Mutants of a minibinder against a Pseudomonas DUF5082 domain-containing protein

The starting design was a 93-residue minibinder with two helices set against a helical target, a DUF5082 domain-containing protein from Pseudomonas. All structures and binding outcomes here were computed, not measured.

Target sequence: MESYKKYQAAKLEAKRAREWLENKEKVDSQNNKPYTLNSVKVSAQYCGQSYAGATNYHDSPEAFNAAMAEVIRRDFESLAEKALAILSKKESEALIACKDDLAAVQAEIAEAESAA

Starting design: SISFELAKELLEKSLENLERIYEFLKRPKVSLKRLERFQEQVEEPKQLVEDFLESPEIKKKFPKLGKEIEELIEKTKKKIEEKIEEVEKEEKQ

Computed backbone of the complex, before any changes:
């Protein structure tokens, strides 16, 4: 039942994001001006291994984080749609994995049927 | 949104598995371990059907299939419980 639990989690996360966005849209429509996007938190890190095998971490600088947060804020509607599509794709992929689980159940039933 | 083809495939596989479990339960003797495993194996189809039929689009597209699965889930669960009770009675004697 591992695949079903992953599907439930992915479904819940997609639902939470969708409901949060729908709620903002509803609130915006009920007010004279839309609620502002109060904060966007950006951080990025890339890493690699040194010659000696230690992991080196390279954090994004503060000014770059602020610039990226502003890009996200300005383009939020378009980027939010893309984020929802990513979450929906994860939900669909988890559901496809449930197909493999059902096939495994079918094989188990067939094995039991053959055992006299 | 979910592909109708994927939803249909999962519902049809679920129905097939349930039909085979129900048919297996007609055997005069089924071990407690097998019965308990069948209880687990009925739960995933039940959850999938509930999830899918929350969508009006899927419910509209597959009304017969969804109803058939729901009815068979209920029949199969009842049969499993009946068989477990029979096994437990025999162990008491």
């Amino acid at each position: 039942m591992e695949s079903y639990k992953k599907y439930q989690a992915a479904k819940l996360e997609a639902k939470r994001a969708r409901e949060w966005l729908e709620n903002k849209e509803k609130v915006d429509s009920q007010n004279n001006k839309p609620y502002t996007l109060n904060s966007v938190k950006v951080s990025a890190q890339y890493c690699g291994q040194s010659y000696a095998g230690a992991t080196n971490y390279h954090d994004s600088p503060e000014a770059f984080n602020a610039a990226m947060a502003e890009v996200i804020r300005r383009d939020f509607e378009s980027l939010a749609e893309k984020a929802l599509a990513i979450l929906s794709k994860k939900e669909s992929e988890a559901l496809i994995a449930c197909k493999d689980d059902l096939a495994a159940v079918q094989a188990e039933i067939a094995e039991a049927e053959s055992a006299a | 949104s979910i592909s109708f083809e994927l939803a249909k495939e999962l519902l049809e596989k679920s129905l097939e598995n349930l039909e085979r479990i129900y048919e297996f339960l007609k055997r005069p003797k089924v071990s407690l371990k097998r019965l308990e495993r069948f209880q687990e194996q009925v739960e995933e189809p039940k959850q999938l059907v509930e999830d899918f039929l929350e969508s009006p689009e899927i419910k509209k597209k597959f009304p017969k299939l969804g109803k058939e699965i729901e009815e068979l889930i209920e029949k199969t669960k009842k049969k499993i419980e009946e068989k477990i009770e029979e096994v437990e009675k025999e162990e008491k004697q």

The binder's first helix ran along the target from Leu95 to Glu113, with binder Leu6 and Leu10 at one end, Asn17 in the middle and Phe24 at the other. Its second helix crossed target Glu108 and Val105 and continued to target Met1, Tyr4 and Lys11.

The first mutant, Q47Y, replaced a second-helix glutamine that rested on target Tyr4. The change did not appreciably alter predicted affinity. Tyr47 lay against the same ring, so the aromatic side chain apparently added little. The starting design remained the running best.

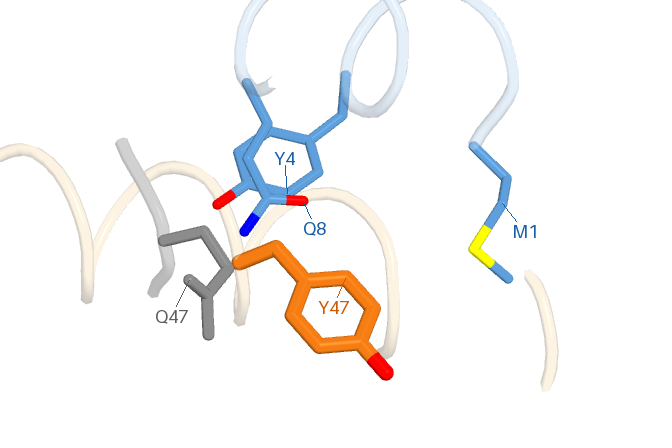
Q47Y beside target Met1, Tyr4 and Gln8, with the old side chain in gray, the new one in orange and target residues in blue. Each close-up shows one of several predicted models, with close polar atoms joined by dashes; the text goes by what most predictions agree on, which may be fewer bonds.

Q41I/Q47F changed that glutamine again, along with binder Gln41, which touched target Val105 and hydrogen-bonded to target Glu108. The pair roughly matched the running best in predicted binding. Ile41 kept the Val105 contact without the hydrogen bond, while Phe47 lay on Tyr4 and bonded to it through its backbone. Gains and losses may have balanced, and neither mutation was kept.

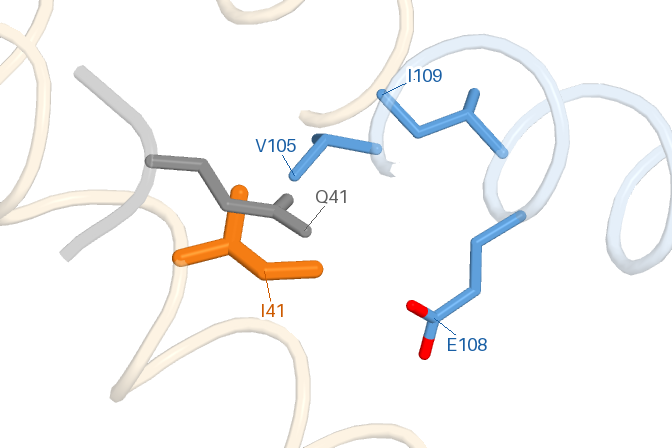
Q41I with target Val105, Glu108 and Ile109.

L48G removed a second-helix side chain that sat against target Tyr4. It gave a lower predicted affinity. Gly48 only grazed the ring, and binder Glu44 lost its contact there too. Glycine leaves a gap and tends to destabilize helices, and either effect could explain the loss.

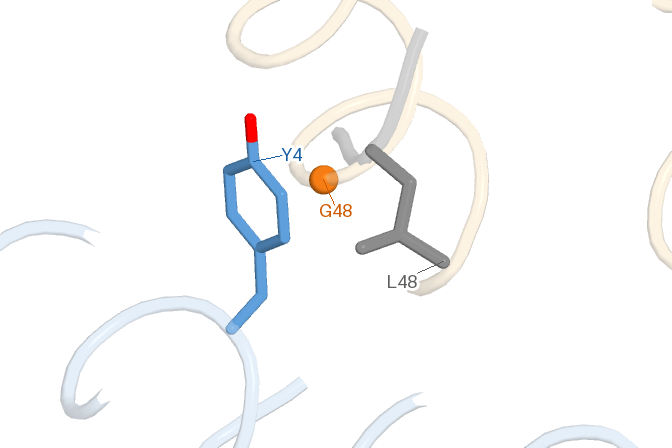
L48G near target Tyr4, with the old binder overlaid on the new pose.

F24R exchanged the first-helix ring that covered target Ala112 and Glu113. With it in place, the binder was predicted to fall far below the running best. The complex could not be modelled reliably, so no contacts could be assigned to Arg24. Possibly this site needed nonpolar packing more than a charge partner for Glu113.

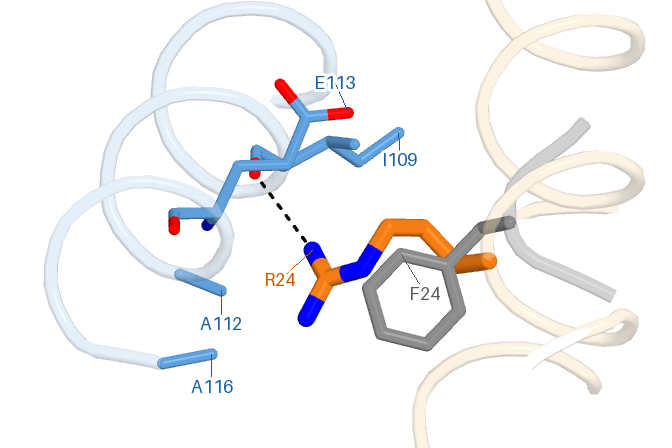
F24R with target Ile109, Ala112, Glu113 and Ala116.

R20L/E44F altered both helices. Binder Arg20 formed a salt bridge with target Glu113, and binder Glu44 touched target Met1 and Tyr4 while lying near target Asp101. The predicted result was an improvement, and this mutant became the running best. Leu20 traded the salt bridge for packing against target Gln106 and Ile109. Phe44 kept the old partners and also packed against target Cys98, Asp101 and Leu102. Burying more nonpolar surface and removing the repulsion between two acids probably helped, though neither mutation was tested alone.

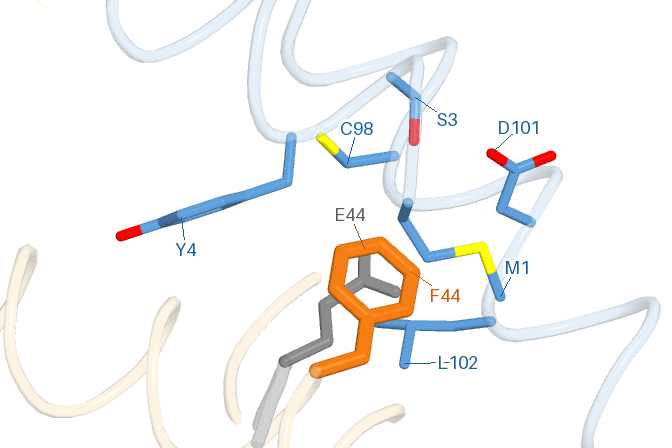
E44F among target Met1, Tyr4, Cys98, Asp101 and Leu102.

D51A shortened a second-helix aspartate that now leaned on target Tyr7. Judged against the running best, it diminished predicted binding. Ala51 lost that contact and made a backbone hydrogen bond to target Lys11, while several first-helix contacts slipped. The aspartate may have helped seat this particular version of the binder.

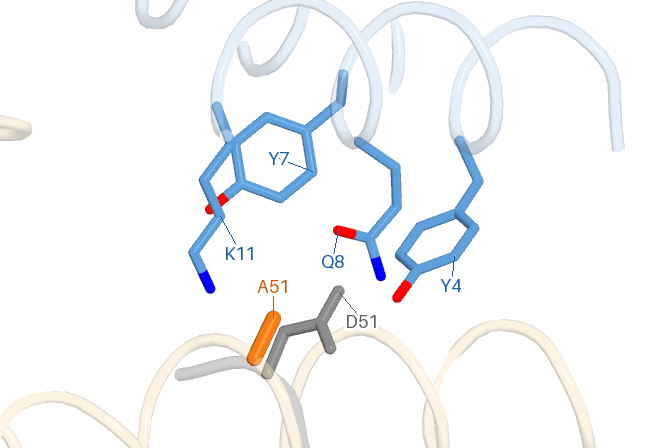
D51A with target Tyr4, Tyr7, Gln8 and Lys11.

F52V replaced the neighboring binder residue, whose ring contacted target Tyr7 and Leu95. The change increased predicted affinity and was carried forward. Val52 kept only Leu95, but binder Asn17 gained packing against target Leu102 and a hydrogen bond to the backbone of target Gln106. A smaller hydrophobic side chain perhaps let the helices settle more favorably.

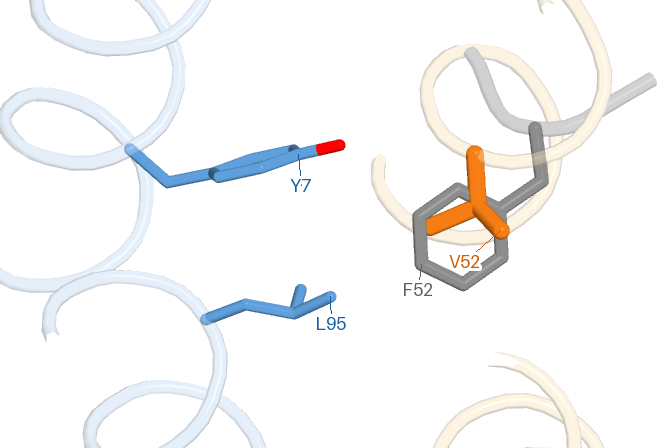
F52V beside target Tyr7 and Leu95.

L6A trimmed a first-helix leucine that touched target Ser92, Leu95 and Ile96. Its predicted standing was about level with the running best, and it was set aside. Ala6 reached only Ile96, while binder Ser1 and Ile2 picked up contacts with Ser92 and Ile96, respectively. The binder's N-terminus seemed to compensate for the missing bulk.

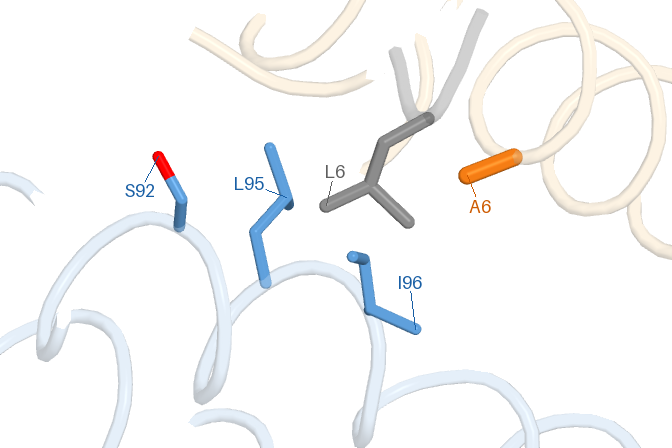
L6A with target Ser92, Leu95 and Ile96.

V52A further shortened the binder side chain facing target Leu95. Predicted affinity was compromised. Ala52 had no lasting contact with the target, and binder Leu48 came away from target Tyr7. Together with the phenylalanine result, this suggested a preference for intermediate size, with valine just large enough to reach Leu95.

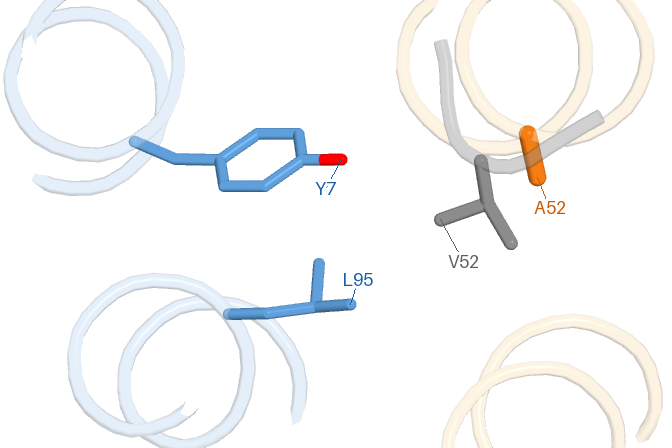
V52A beside target Tyr7 and Leu95.

K13V replaced a first-helix lysine that lay along target Lys99 and Leu102 and hydrogen-bonded to target Gln106. With valine there, the binder was predicted to match the running best, which stayed unchanged. Val13 preserved both packing contacts without the hydrogen bond, suggesting that the lysine's hydrocarbon stem mattered more than its charged tip.

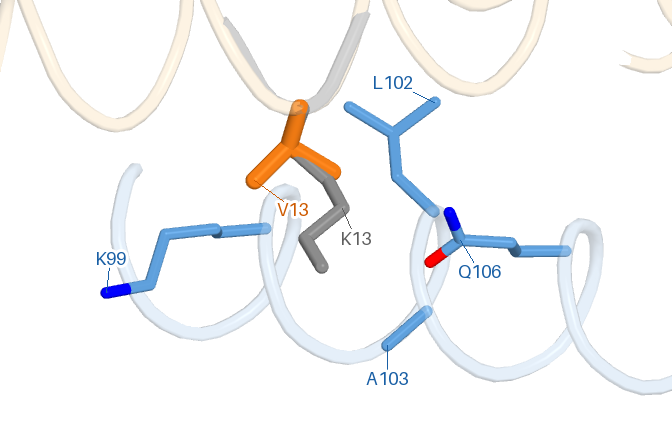
K13V with target Lys99, Leu102, Ala103 and Gln106.

K13N/N17H changed the same lysine together with binder Asn17, which packed against target Leu102 and Gln106 and hydrogen-bonded to the backbone of both. The prediction was a setback. Asn13 kept target Lys99 and made a backbone hydrogen bond to Gln106, but lost Leu102. His17 touched target Leu102, Val105 and Gln106 without the asparagine's hydrogen bonds. Their loss was a plausible cause, although the two mutations could not be separated.

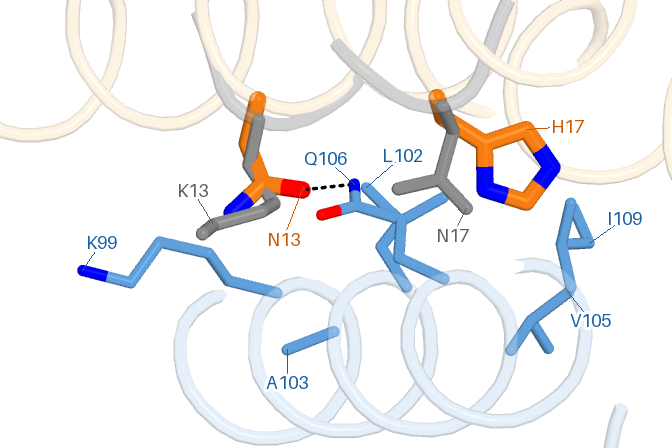
K13N/N17H with target Lys99, Leu102, Val105 and Gln106.

L6A/P45I again trimmed the leucine over target Ser92, Leu95 and Ile96, and also replaced a second-helix proline that touched target Leu102. Compared with the running best, the pair improved predicted binding, and both mutations were carried forward. Ala6 and the N-terminus behaved as before, and Ile45 only brushed Leu102. Since L6A alone had been neutral on the same background, the gain pointed to P45I, alone or in combination. The contacts did not explain it, but proline lacks the backbone NH that a helix uses for hydrogen bonding, so its removal may have steadied the helix.

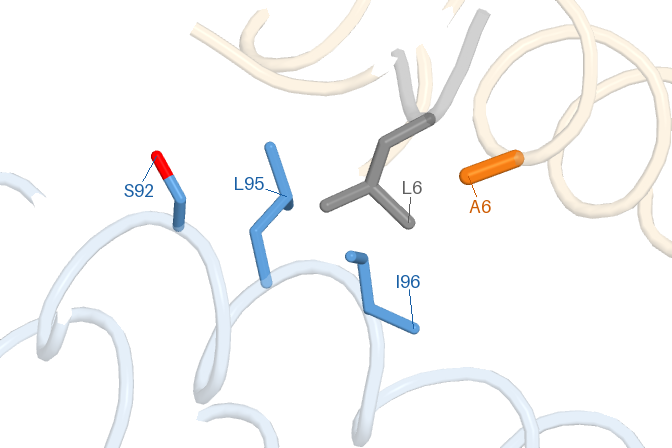
L6A, from the L6A/P45I mutant, with target Ser92, Leu95 and Ile96.

F38V replaced a second-helix ring in glancing contact with target Ile109. The change left predicted affinity essentially unaltered and was not kept. Val38 was similarly marginal against Ile109, so the ring had probably contributed little to the interface.

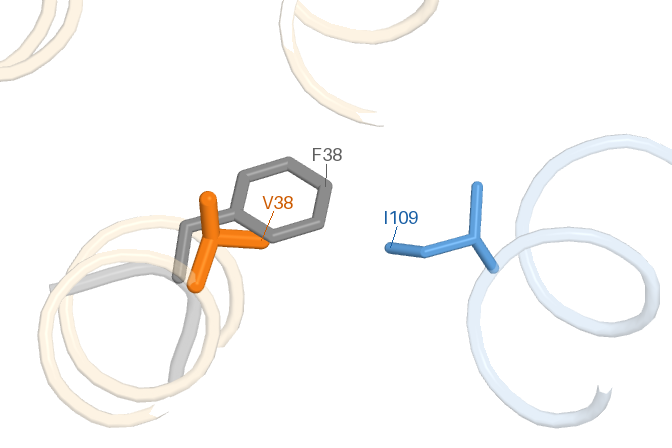
F38V near target Ile109.

N17E changed binder Asn17 alone, which at this stage hydrogen-bonded to the backbone of target Leu102 and touched target Val105 and Gln106. The mutant was predicted to underperform the running best. Glu17 lay against target Leu102 and Ala103 with no such bond. Asparagine's short amide can donate a hydrogen bond to a backbone carbonyl, whereas charged glutamate cannot. Histidine had also missed the bond, so both chemistry and geometry likely mattered.

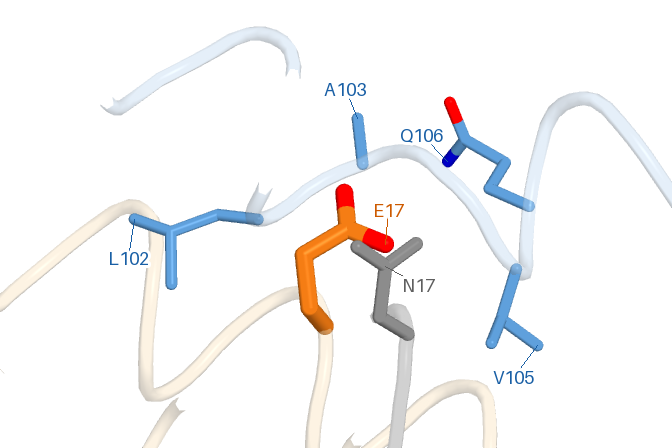
N17E with target Leu102, Ala103, Val105 and Gln106.

F38N put a small polar residue in place of the ring that skimmed target Ile109. Predicted affinity was about conserved, and the running best stood. Asn38 made no persistent target contact, which again suggested a position peripheral to binding.

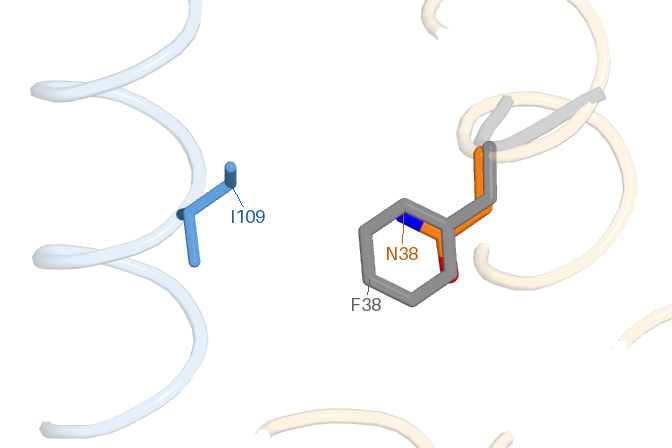
F38N near target Ile109.

F44Y added a hydroxyl to the binder ring lying among target Met1, Tyr4, Asp101, Leu102 and Val105. With it in place, the binder fell behind the running best in predicted binding. Tyr44 gained a hydrogen bond to Asp101 but lost Leu102 and Val105. The new polar bond apparently did not repay the lost hydrophobic packing.

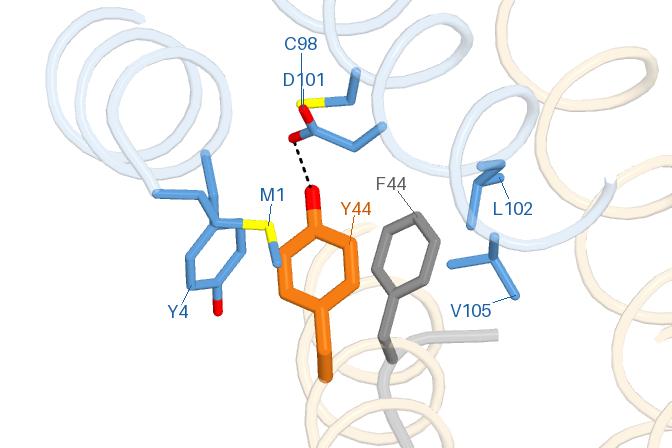
F44Y among target Met1, Tyr4, Cys98, Asp101, Leu102 and Val105.

E16F/Q41L replaced binder Glu16, which hydrogen-bonded to target Gln106, and binder Gln41, which touched target Met1 and Val105 and bonded to target Glu108. In the prediction this was a neutral change, and it was not adopted. Phe16 rested on Gln106, and Leu41 kept only Val105. Either the hydrogen bonds were worth little or nonpolar contact made up for them.

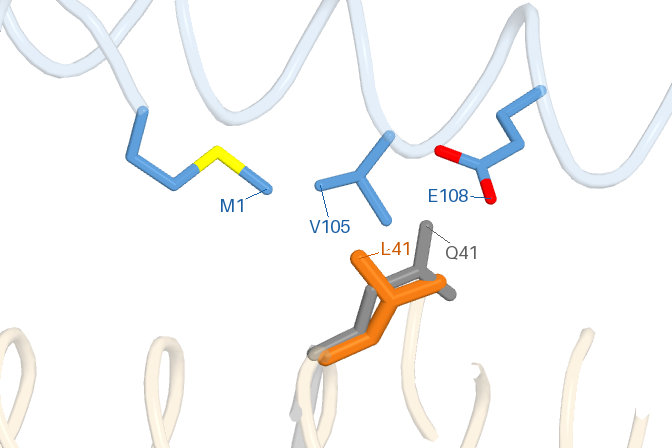
Q41L, from the E16F/Q41L mutant, with target Met1, Val105 and Glu108.

F24L/Q41A reduced the ring over target Ala112 and Glu113, as well as the glutamine facing target Met1, Val105 and Glu108. Judged against the running best, it brought no clear change in predicted binding and was not kept. Leu24 retained Glu113, Ala41 retained Val105, and binder Arg34 took up contact with Ala112. Beside the arginine result, this suggested that position 24 needed hydrophobic character more than an aromatic ring.

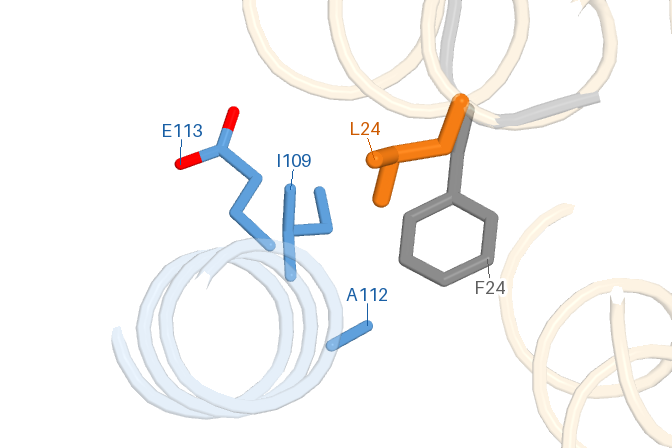
F24L with target Ile109, Ala112 and Glu113.

Q41L/D51A changed the same glutamine along with binder Asp51, which by now hydrogen-bonded to target Tyr4, touched target Tyr7 and formed a salt bridge with target Lys11. The pair did not noticeably alter predicted affinity, and the running best was retained. Leu41 held target Val105 and Ala51 held Tyr7, with the polar bonds gone. The earlier D51A mutant had lost Tyr7, which might explain the difference, but the background and the accompanying mutation also differed.

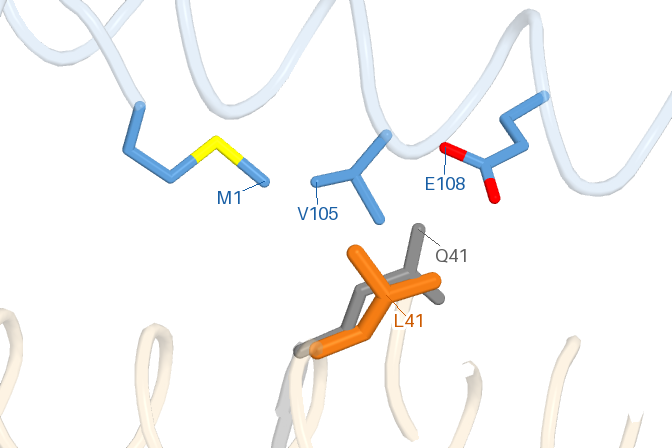
Q41L, from the Q41L/D51A mutant, with target Met1, Val105 and Glu108.

The best design overall carried L6A/R20L/E44F/P45I/F52V. It was predicted to bind far better than the starting design, and its interface was modelled with confidence.

Final design: SISFEAAKELLEKSLENLELIYEFLKRPKVSLKRLERFQEQVEFIKQLVEDVLESPEIKKKFPKLGKEIEELIEKTKKKIEEKIEEVEKEEKQ

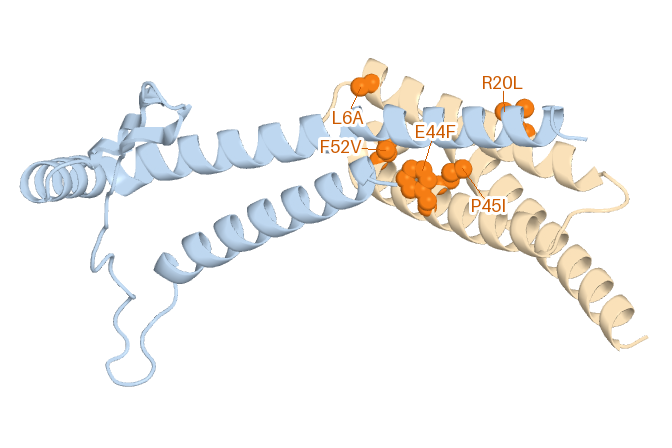
The whole final complex, with the target in pale blue, the binder in pale orange and side chains that differ from the start as orange spheres.

For this target, the predictions favored a binder that laid nonpolar side chains along target Leu95, Leu102, Val105 and Ile109 and around target Tyr4. On the binder's second helix, that meant phenylalanine at 44, leucine at 48 and a medium-sized valine at 52, with isoleucine preferred to proline at 45 alongside Ala6. On the first helix, it meant a sizeable hydrophobic residue at 24 and leucine at 20, although the latter was only introduced together with Phe44. The best-supported polar contact was the hydrogen bond from binder Asn17 to the backbone of target Leu102.

Binder positions 6, 16, 38, 41 and 47 tolerated the replacements tried, position 13 accepted valine, and the value of Asp51 depended on context. The predictions argued against arginine at 24 above all, and also against glycine at 48, alanine at 52, replacements at 17 that lost the backbone hydrogen bond, and tyrosine at 44. An acid at binder position 44, next to target Asp101, was probably best avoided as well.